# Substitutions in an antibody Fv against an Actinomycetes transcriptional regulator

The target is a transcriptional regulator from Actinomycetes.

Target sequence: MDTRFAQALHALVYISETPGTASSQALAESIGTNASHVRKLTALLKQSGLVESRQGKAGFALAKPKELITLAEVYNAVYPGKKMLHVHQDPNPECPIGQHIGAVLAAAFVGLGDQLAAVLQGQSLAGLISALYRSASSTPKGNQ

Starting heavy chain (HC) and light chain (LC), each numbered sequentially: VH: EVQLVQSGAEVKKPGASVKVSCKASGYTFTASYIHWVRQAPGQGLEWMGRIYPGDGVTNYAQKFQGRVTMTRDTSISTAYMELSRLRSDDTAVYYCARDPPRYWGQGTLVTVSS VL: QSVLTQPPSVSEAPRQRVTISCSGSSSNSGRYYIHWYQQLPGKAPKLLIYYNNRRAAGVSDRFSGSKSGTSASLAISGLQSEDEADYYCAAHPHRSETLVFGGGTKLTVL

Co-folded model of the target and the binder:
Amino acid sequence: MDTRFAQALHALVYISETPGTASSQALAESIGTNASHVRKLTALLKQSGLVESRQGKAGFALAKPKELITLAEVYNAVYPGKKMLHVHQDPNPECPIGQHIGAVLAAAFVGLGDQLAAVLQGQSLAGLISALYRSASSTPKGNQ
Amino acid sequence: EVQLVQSGAEVKKPGASVKVSCKASGYTFTASYIHWVRQAPGQGLEWMGRIYPGDGVTNYAQKFQGRVTMTRDTSISTAYMELSRLRSDDTAVYYCARDPPRYWGQGTLVTVSS
Amino acid sequence: QSVLTQPPSVSEAPRQRVTISCSGSSSNSGRYYIHWYQQLPGKAPKLLIYYNNRRAAGVSDRFSGSKSGTSASLAISGLQSEDEADYYCAAHPHRSETLVFGGGTKLTVL
Repeated sequence: MDTRFAQALHALVYISETPGTASSQALAESIGTNASHVRKLTALLKQSGLVESRQGKAGFALAKPKELITLAEVYNAVYPGKKMLHVHQDPNPECPIGQHIGAVLAAAFVGLGDQLAAVLQGQSLAGLISALYRSASSTPKGNQ
Repeated sequence: EVQLVQSGAEVKKPGASVKVSCKASGYTFTASYIHWVRQAPGQGLEWMGRIYPGDGVTNYAQKFQGRVTMTRDTSISTAYMELSRLRSDDTAVYYCARDPPRYWGQGTLVTVSS
Repeated sequence: QSVLTQPPSVSEAPRQRVTISCSGSSSNSGRYYIHWYQQLPGKAPKLLIYYNNRRAAGVSDRFSGSKSGTSASLAISGLQSEDEADYYCAAHPHRSETLVFGGGTKLTVL
């Protein structure tokens, strides 16, 4: 499973909520990845207008308030030009299922893709951050 | 660098339609809203609506509901605004701009005269 | 029905400070962000201040923005003749997918 969307959300939460410098190195340490990967993620987020470099200072800041960043915007930032769901390939045309499955799946995926996009557009980074703080305050059982 | 390059000036008769294009570069086209704003001669800025190129969803100012259509072609990173049933008071410079808006196109003069 | 009110004009002498106001209605409980634009004659608007008080890249620190309740202000210090322009505020309500522009303020540098 591709974790790029989750890592981008993690980076944005860190940038939003951590006092001090949100450098590529700090982000890499928090996410549990390397600085080169983080630079690629932050470049995508910058190119989509979700983060900006601080003028005259190190690190990143959110380019707009966390209440106005939707999860759909983050998804599209890290998967540019991709639909959320794809119908692949050329199934076997000599199989009755393979001959028709592409059209059936395409119709089903358009509907599902629209619903998923609507759900992501209805969720904000601020909402995700609120959920994080609720989880943290409920004294989770040891996880390391 | 972010750039928005608009199509050229147009002269239209009342009752016609106009479609203005806005070609974007230097950023992820599908991940940021495009706004359309117009300015009649000697007047202020007037917001017409916006489109999210990622899913094509639009929000129009109530004044333009039923007359404006905003679309995009993600394969060429281009947004479009079409205004129908033109009247003389639609004469204006039409701008596209990237959210919030920050980066503006150069503007397209649309003149509606009989 | 959201309306942004700006004075139609303001004027001040060079090197002085001027403040341009932008007042919203009390609808939406005052929960909106304000952007400020400069428009030189014949040019597209240029973003100066976004989300109340953030200065856009390349904009002089002589420009600053503030917001308190339903009232917002653009301040320009050290006025120069090049600051003579039209200035617009715009509101982005938290719960609305719309944008509203103020009527604009013509700044004259005496």

All structures and binding changes described here are computational predictions, not experimental observations.

## HC D99Y

With HC D99Y, the binder is predicted to bind the target far less avidly than the starting design. HC D99, in CDR-H3, forms a salt bridge with target K64, although it also lies near the like-charged target E73. The tyrosine variant cannot be placed reliably on the target. Losing the charge pair, adding a bulky ring, or both probably outweigh any relief from repulsion.

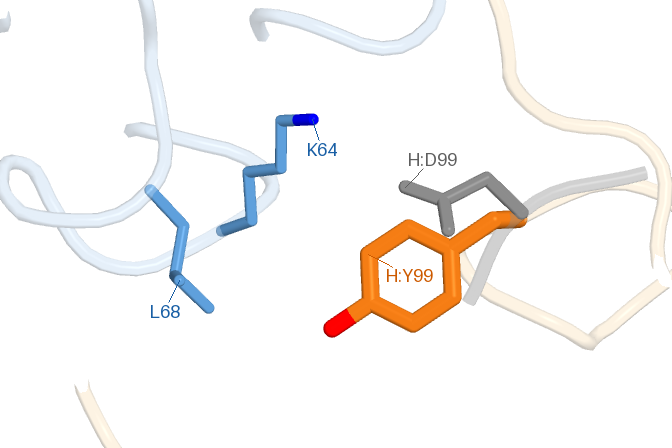
HC D99Y, with the old side chain in gray, the new one in orange, and target K64 and L68 in blue. In every panel, a dashed line is a polar contact in that particular model; the text follows the consensus of the predictions, so the two can differ.

## HC D55L

The HC D55L mutant is expected to bind far less avidly than the starting design, which remains the best so far. HC D55, in CDR-H2, only grazes target Q121, and no dependable binding mode emerges with leucine. So slight an original contact does not explain the size of the loss.

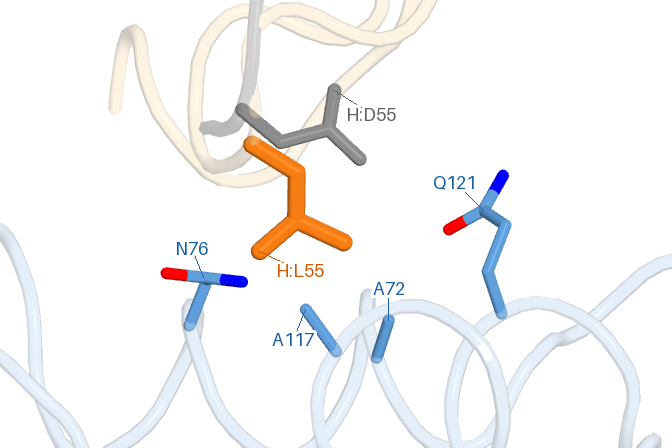
HC D55L beside target A72, N76, A117 and Q121.

## LC Y33R

The LC Y33R variant is modelled as a much worse binder than the best design so far. In CDR-L1, LC Y33 rests against target P65 and L68 and hydrogen-bonds to target E67. Arginine could in principle pair with that glutamate, but the variant has no well-defined position on the target. A flexible, charged side chain is probably a poor replacement for a ring lying on proline and leucine.

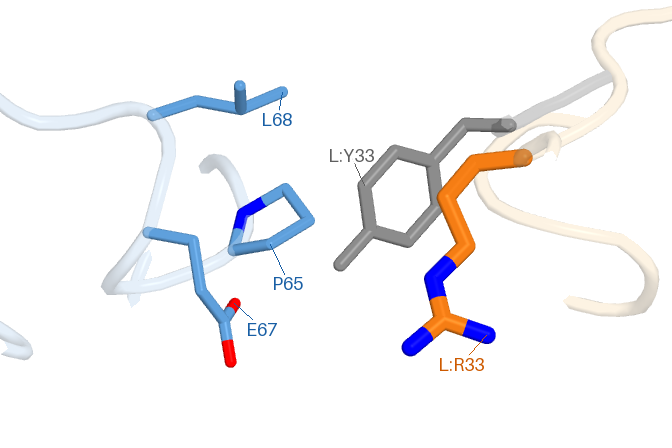
LC Y33R overlaid on the earlier design's pose, with target P65, E67 and L68.

## HC S32Q

The HC S32Q variant's affinity is estimated to be far lower than that of the best design so far. HC S32, in CDR-H1, hydrogen-bonds to the backbone of target S48, a helix residue. With glutamine, the arrangement of the complex becomes uncertain. Glutamine can also form hydrogen bonds, but it may be too long for the spacing that suits serine.

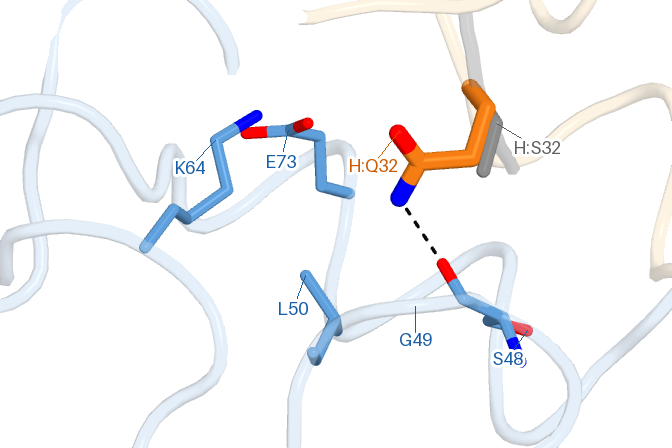
HC S32Q with target S48, G49, L50, K64 and E73.

## HC S32K

With HC S32K, predictions suggest that the binder holds the target much less avidly than the best design so far does. Lysine removes the small hydroxyl side chain next to the target S48 backbone, and no reliable new contacts can be assigned. That glutamine and lysine both fare poorly suggests limited room here, whatever the charge.

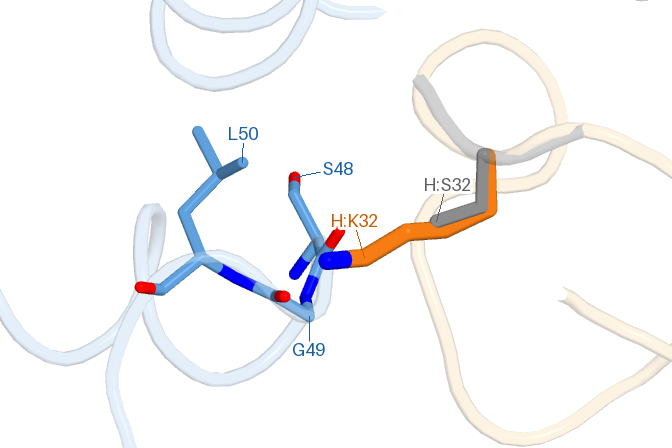
HC S32K superimposed on the earlier design's pose, near target S48, G49 and L50.

## HC T28N and LC R54Q

The mutant carrying HC T28N and LC R54Q should, by prediction, bind far less avidly than the best design so far. HC T28, in CDR-H1, shares a main-chain hydrogen bond with target Q47, hydrogen-bonds to target S48, and sits against target S48 and P80. LC R54, in CDR-L2, forms a salt bridge with target E52 and hydrogen bonds to the backbone of target L62 and A63.

The variant yields no trustworthy complex. Asparagine lacks threonine's branched shape and hydroxyl, and glutamine cannot form the salt bridge, so either substitution could be responsible.

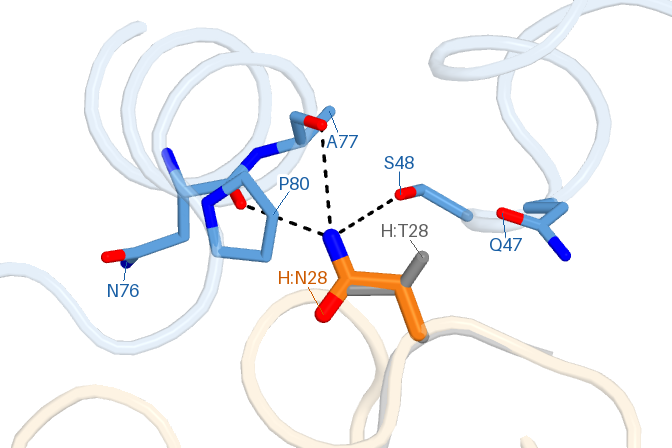
HC T28N with target Q47, S48, N76, A77 and P80.

## LC Y33F and LC R54L

The variant with LC Y33F and LC R54L is computed to be a far worse binder than the best design so far. Phenylalanine retains a ring for target P65 and L68 but has no hydroxyl to offer target E67. Leucine can reproduce neither the arginine's salt bridge with target E52 nor its hydrogen bonds to the target backbone. The bound orientation is unresolved, and although lost polar contacts are a plausible cause, the two effects cannot be separated.

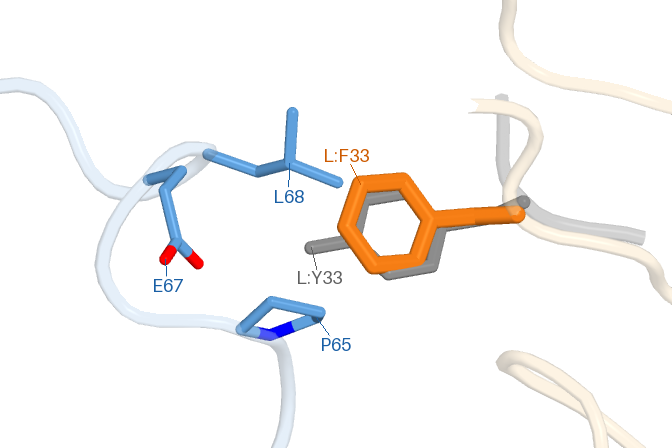
LC Y33F beside target P65, E67 and L68.

## HC S32N and LC Y51Q

With HC S32N and LC Y51Q together, estimated affinity falls far below that of the best design so far. LC Y51, in CDR-L2, lies across target K64, P65 and L68, a surface that glutamine would probably cover less well. Asparagine may also disturb the hydrogen bond from HC S32 to the target S48 backbone. The variant cannot be positioned with confidence, and neither substitution is tested alone.

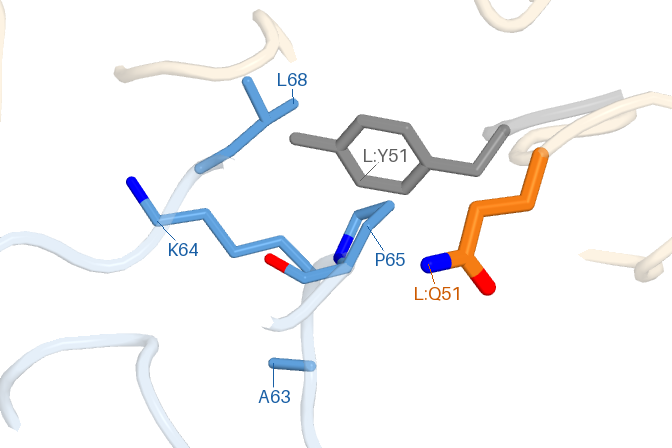
LC Y51Q overlaid on the earlier design's pose, with target A63, K64, P65 and L68.

## HC G26Q

With HC G26Q, the binder is predicted to bind the target much as before. HC G26, in CDR-H1, only brushes target Q47, and glutamine makes no lasting contact with the target. The position appears to accept a larger side chain without benefiting from it. The substitution is not carried forward.

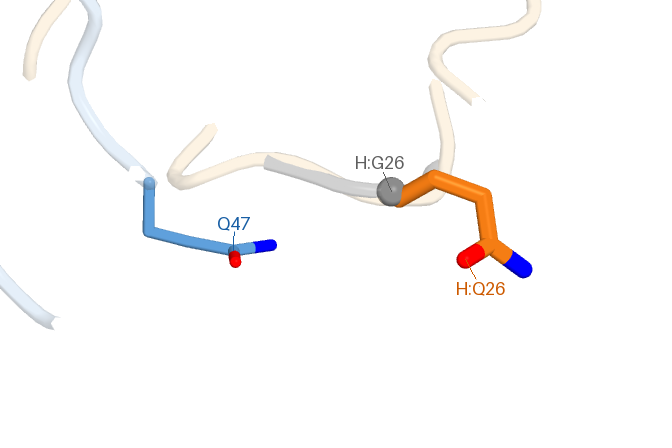
HC G26Q near target Q47.

## HC G54R

The HC G54R mutant is expected to bind about as avidly as the best design so far. HC G54, in CDR-H2, has only marginal contact with target N76. Arginine lies against that residue and hydrogen-bonds both to it and to the backbone of target Y79 and K82.

Packing is lost elsewhere, however: HC T28 with target S48, HC A31 with target N76, and HC Y52 with target E73. The gains and losses may cancel, and the substitution is not kept.

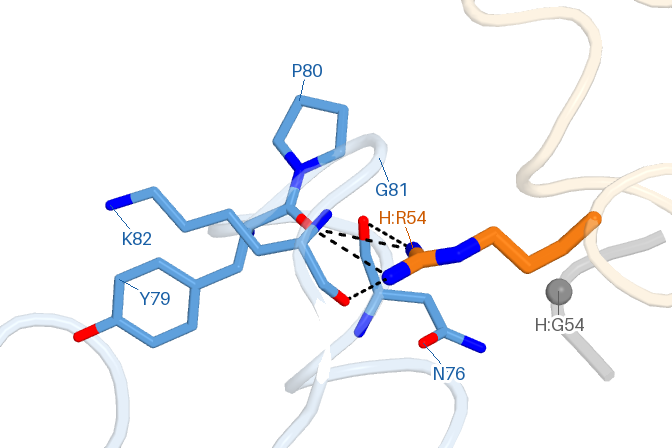
HC G54R with target N76, Y79, P80, G81 and K82.

## HC Y27W and LC Y51K

The variant with HC Y27W and LC Y51K is modelled as a much poorer binder than the best design so far. HC Y27, in CDR-H1, scarcely reaches target Q47, whereas LC Y51 covers target K64, P65 and L68. No convincing complex emerges. Lysine removes that aromatic cover and may be repelled by target K64, while tryptophan may crowd CDR-H1. Their separate contributions are unknown.

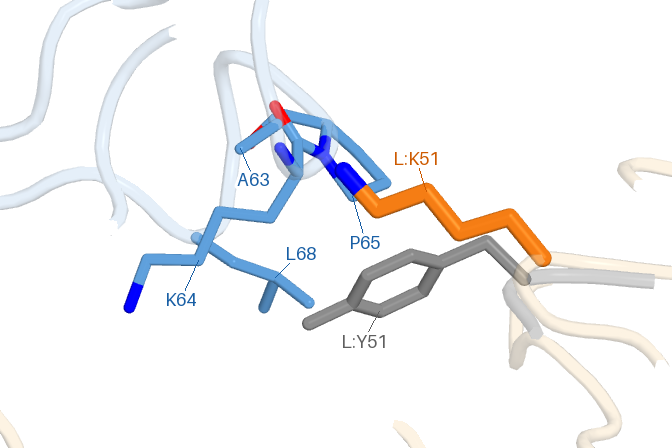
LC Y51K superimposed on the earlier design's pose, beside target A63, K64, P65 and L68.

## HC S32K and HC Y52G

With HC S32K and HC Y52G, the binder is predicted to bind far less avidly than the best design so far. HC Y52, in CDR-H2, rests against target E73 and Q121 and hydrogen-bonds to target N76. Glycine has no side chain to make these contacts, and lysine again replaces the serine that bonds to the target S48 backbone. How the variant sits on the target is unclear. Because HC S32K alone causes a large predicted loss, the effect of HC Y52G cannot be judged.

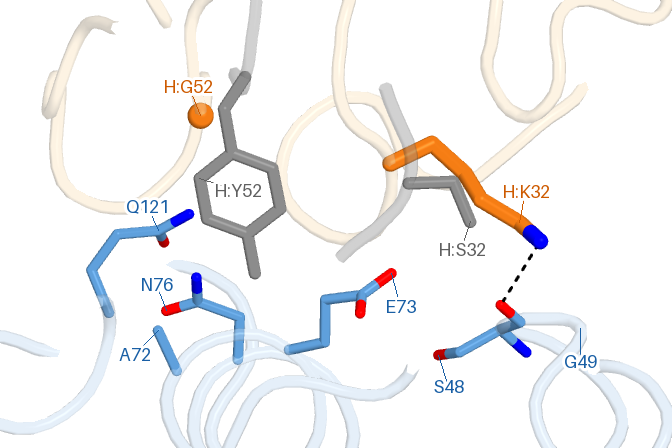
HC Y52G and HC S32K with target S48, G49, A72, E73, N76 and Q121.

## HC Y27E

The HC Y27E variant's affinity is estimated to be far below that of the best design so far. The faint contact between HC Y27 and target Q47 does not account for this, and the variant's own contacts are uncertain. An aromatic residue here often supports the fold of CDR-H1, so glutamate might act indirectly by displacing HC T28 and HC S32.

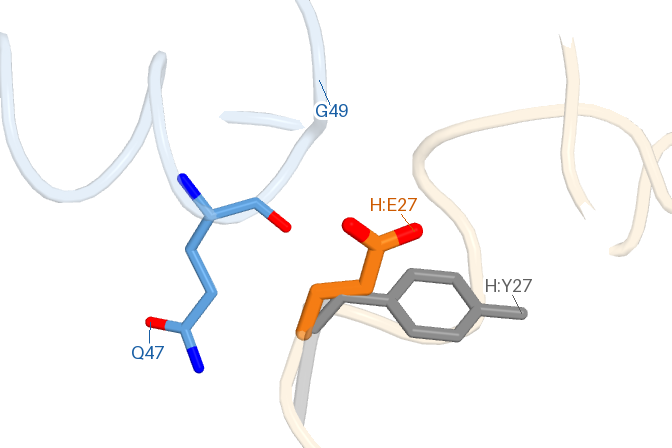
HC Y27E overlaid on the earlier design's pose, near target Q47 and G49.

## HC Y52F

The HC Y52F mutant is expected to bind far more avidly than the best design so far. Removing the tyrosine hydroxyl gives up the hydrogen bond to target N76. The ring stays against target E73, leaves target Q121, and now also lies on the target helix residues A72 and N76. Nearby, HC Y33 gains a hydrogen bond to target T70, HC D55 meets target A117, and HC V57 meets target Q121.

The ring probably fits the helical surface better without its hydroxyl, allowing neighboring residues to approach. This variant becomes the best design so far.

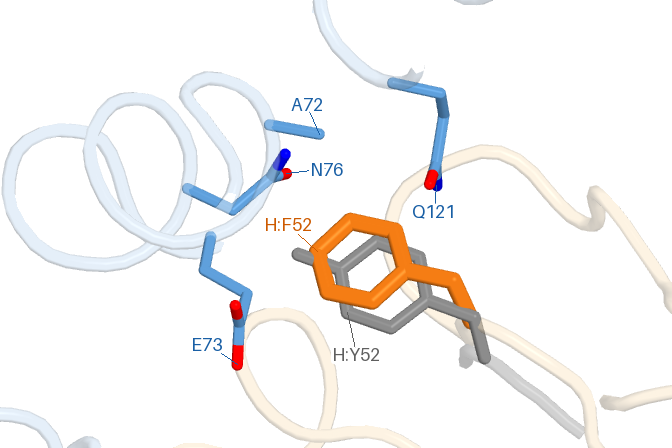
HC Y52F with target A72, E73, N76 and Q121.

## HC D55F and LC S96G

The variant that adds HC D55F and LC S96G to HC Y52F is modelled as a better binder than the best design so far. In that design, HC D55 touches target A117 and hydrogen-bonds to target Q121. Phenylalanine exchanges the hydrogen bond for broad contact with target A72, N76, M84, A117, L120 and Q121, a largely nonpolar patch. The hydrogen bond from HC Y33 to target T70 is lost. LC position 96, in CDR-L3, makes no persistent target contact as either serine or glycine.

The contacts point to HC D55F as the likelier source of the gain, but neither substitution is tested alone. Hydrophobicity alone seems insufficient, since HC D55L fares poorly in the starting design. The patch may need a flat ring, or may come within reach only with HC F52 present. Both substitutions are kept.

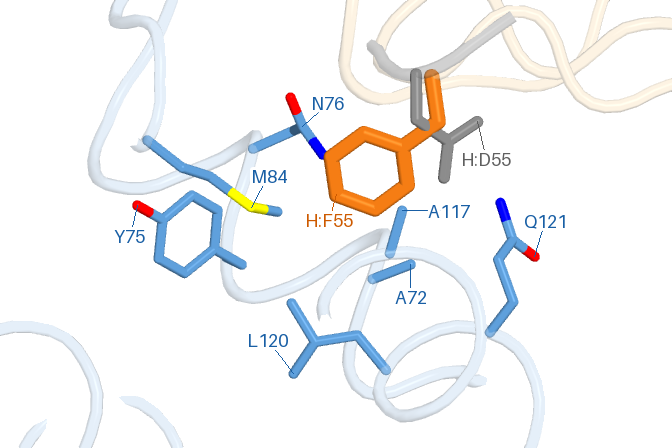
HC D55F with target A72, Y75, N76, M84, A117, L120 and Q121.

## Final design: HC Y52F, HC D55F and LC S96G

The best design overall carries these three substitutions. It is predicted to bind far more avidly than the starting design, and its interface is modelled with confidence.

Final sequence: VH: EVQLVQSGAEVKKPGASVKVSCKASGYTFTASYIHWVRQAPGQGLEWMGRIFPGFGVTNYAQKFQGRVTMTRDTSISTAYMELSRLRSDDTAVYYCARDPPRYWGQGTLVTVSS VL: QSVLTQPPSVSEAPRQRVTISCSGSSSNSGRYYIHWYQQLPGKAPKLLIYYNNRRAAGVSDRFSGSKSGTSASLAISGLQSEDEADYYCAAHPHRGETLVFGGGTKLTVL

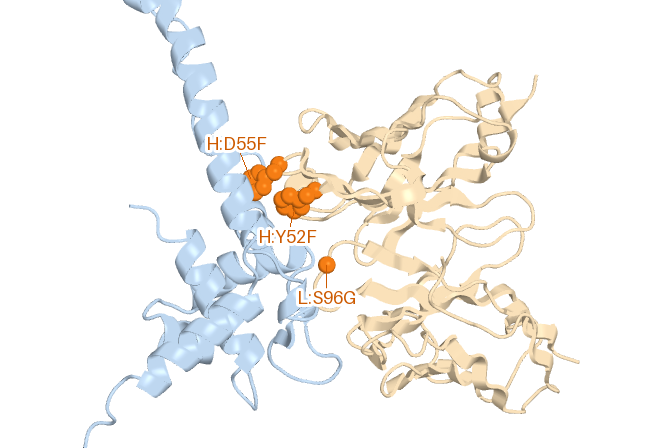
The final complex, with the target in pale blue, the binder in pale orange, and the side chains that differ from the starting design as orange spheres.

## What the predictions favor

The predictions favor nonpolar aromatic rings in CDR-H2: HC F52 against target A72, E73 and N76, and probably HC F55 beside it, reaching target M84, A117 and L120. They also favor keeping LC Y33 over target P65 and L68, the acidic HC D99 opposite target K64, and the small HC S32 at the target S48 backbone. HC T28, the aromatic LC Y51 and the salt bridge from LC R54 to target E52 appear worth preserving too, although these positions are changed only in double substitutions.

The predictions disfavor long side chains at HC 32, tyrosine at HC 99, arginine at LC 33, glutamate at HC 27 and, at least alongside HC Y52, leucine at HC 55. Larger polar side chains at HC 26 and HC 54 are tolerated but bring no predicted gain.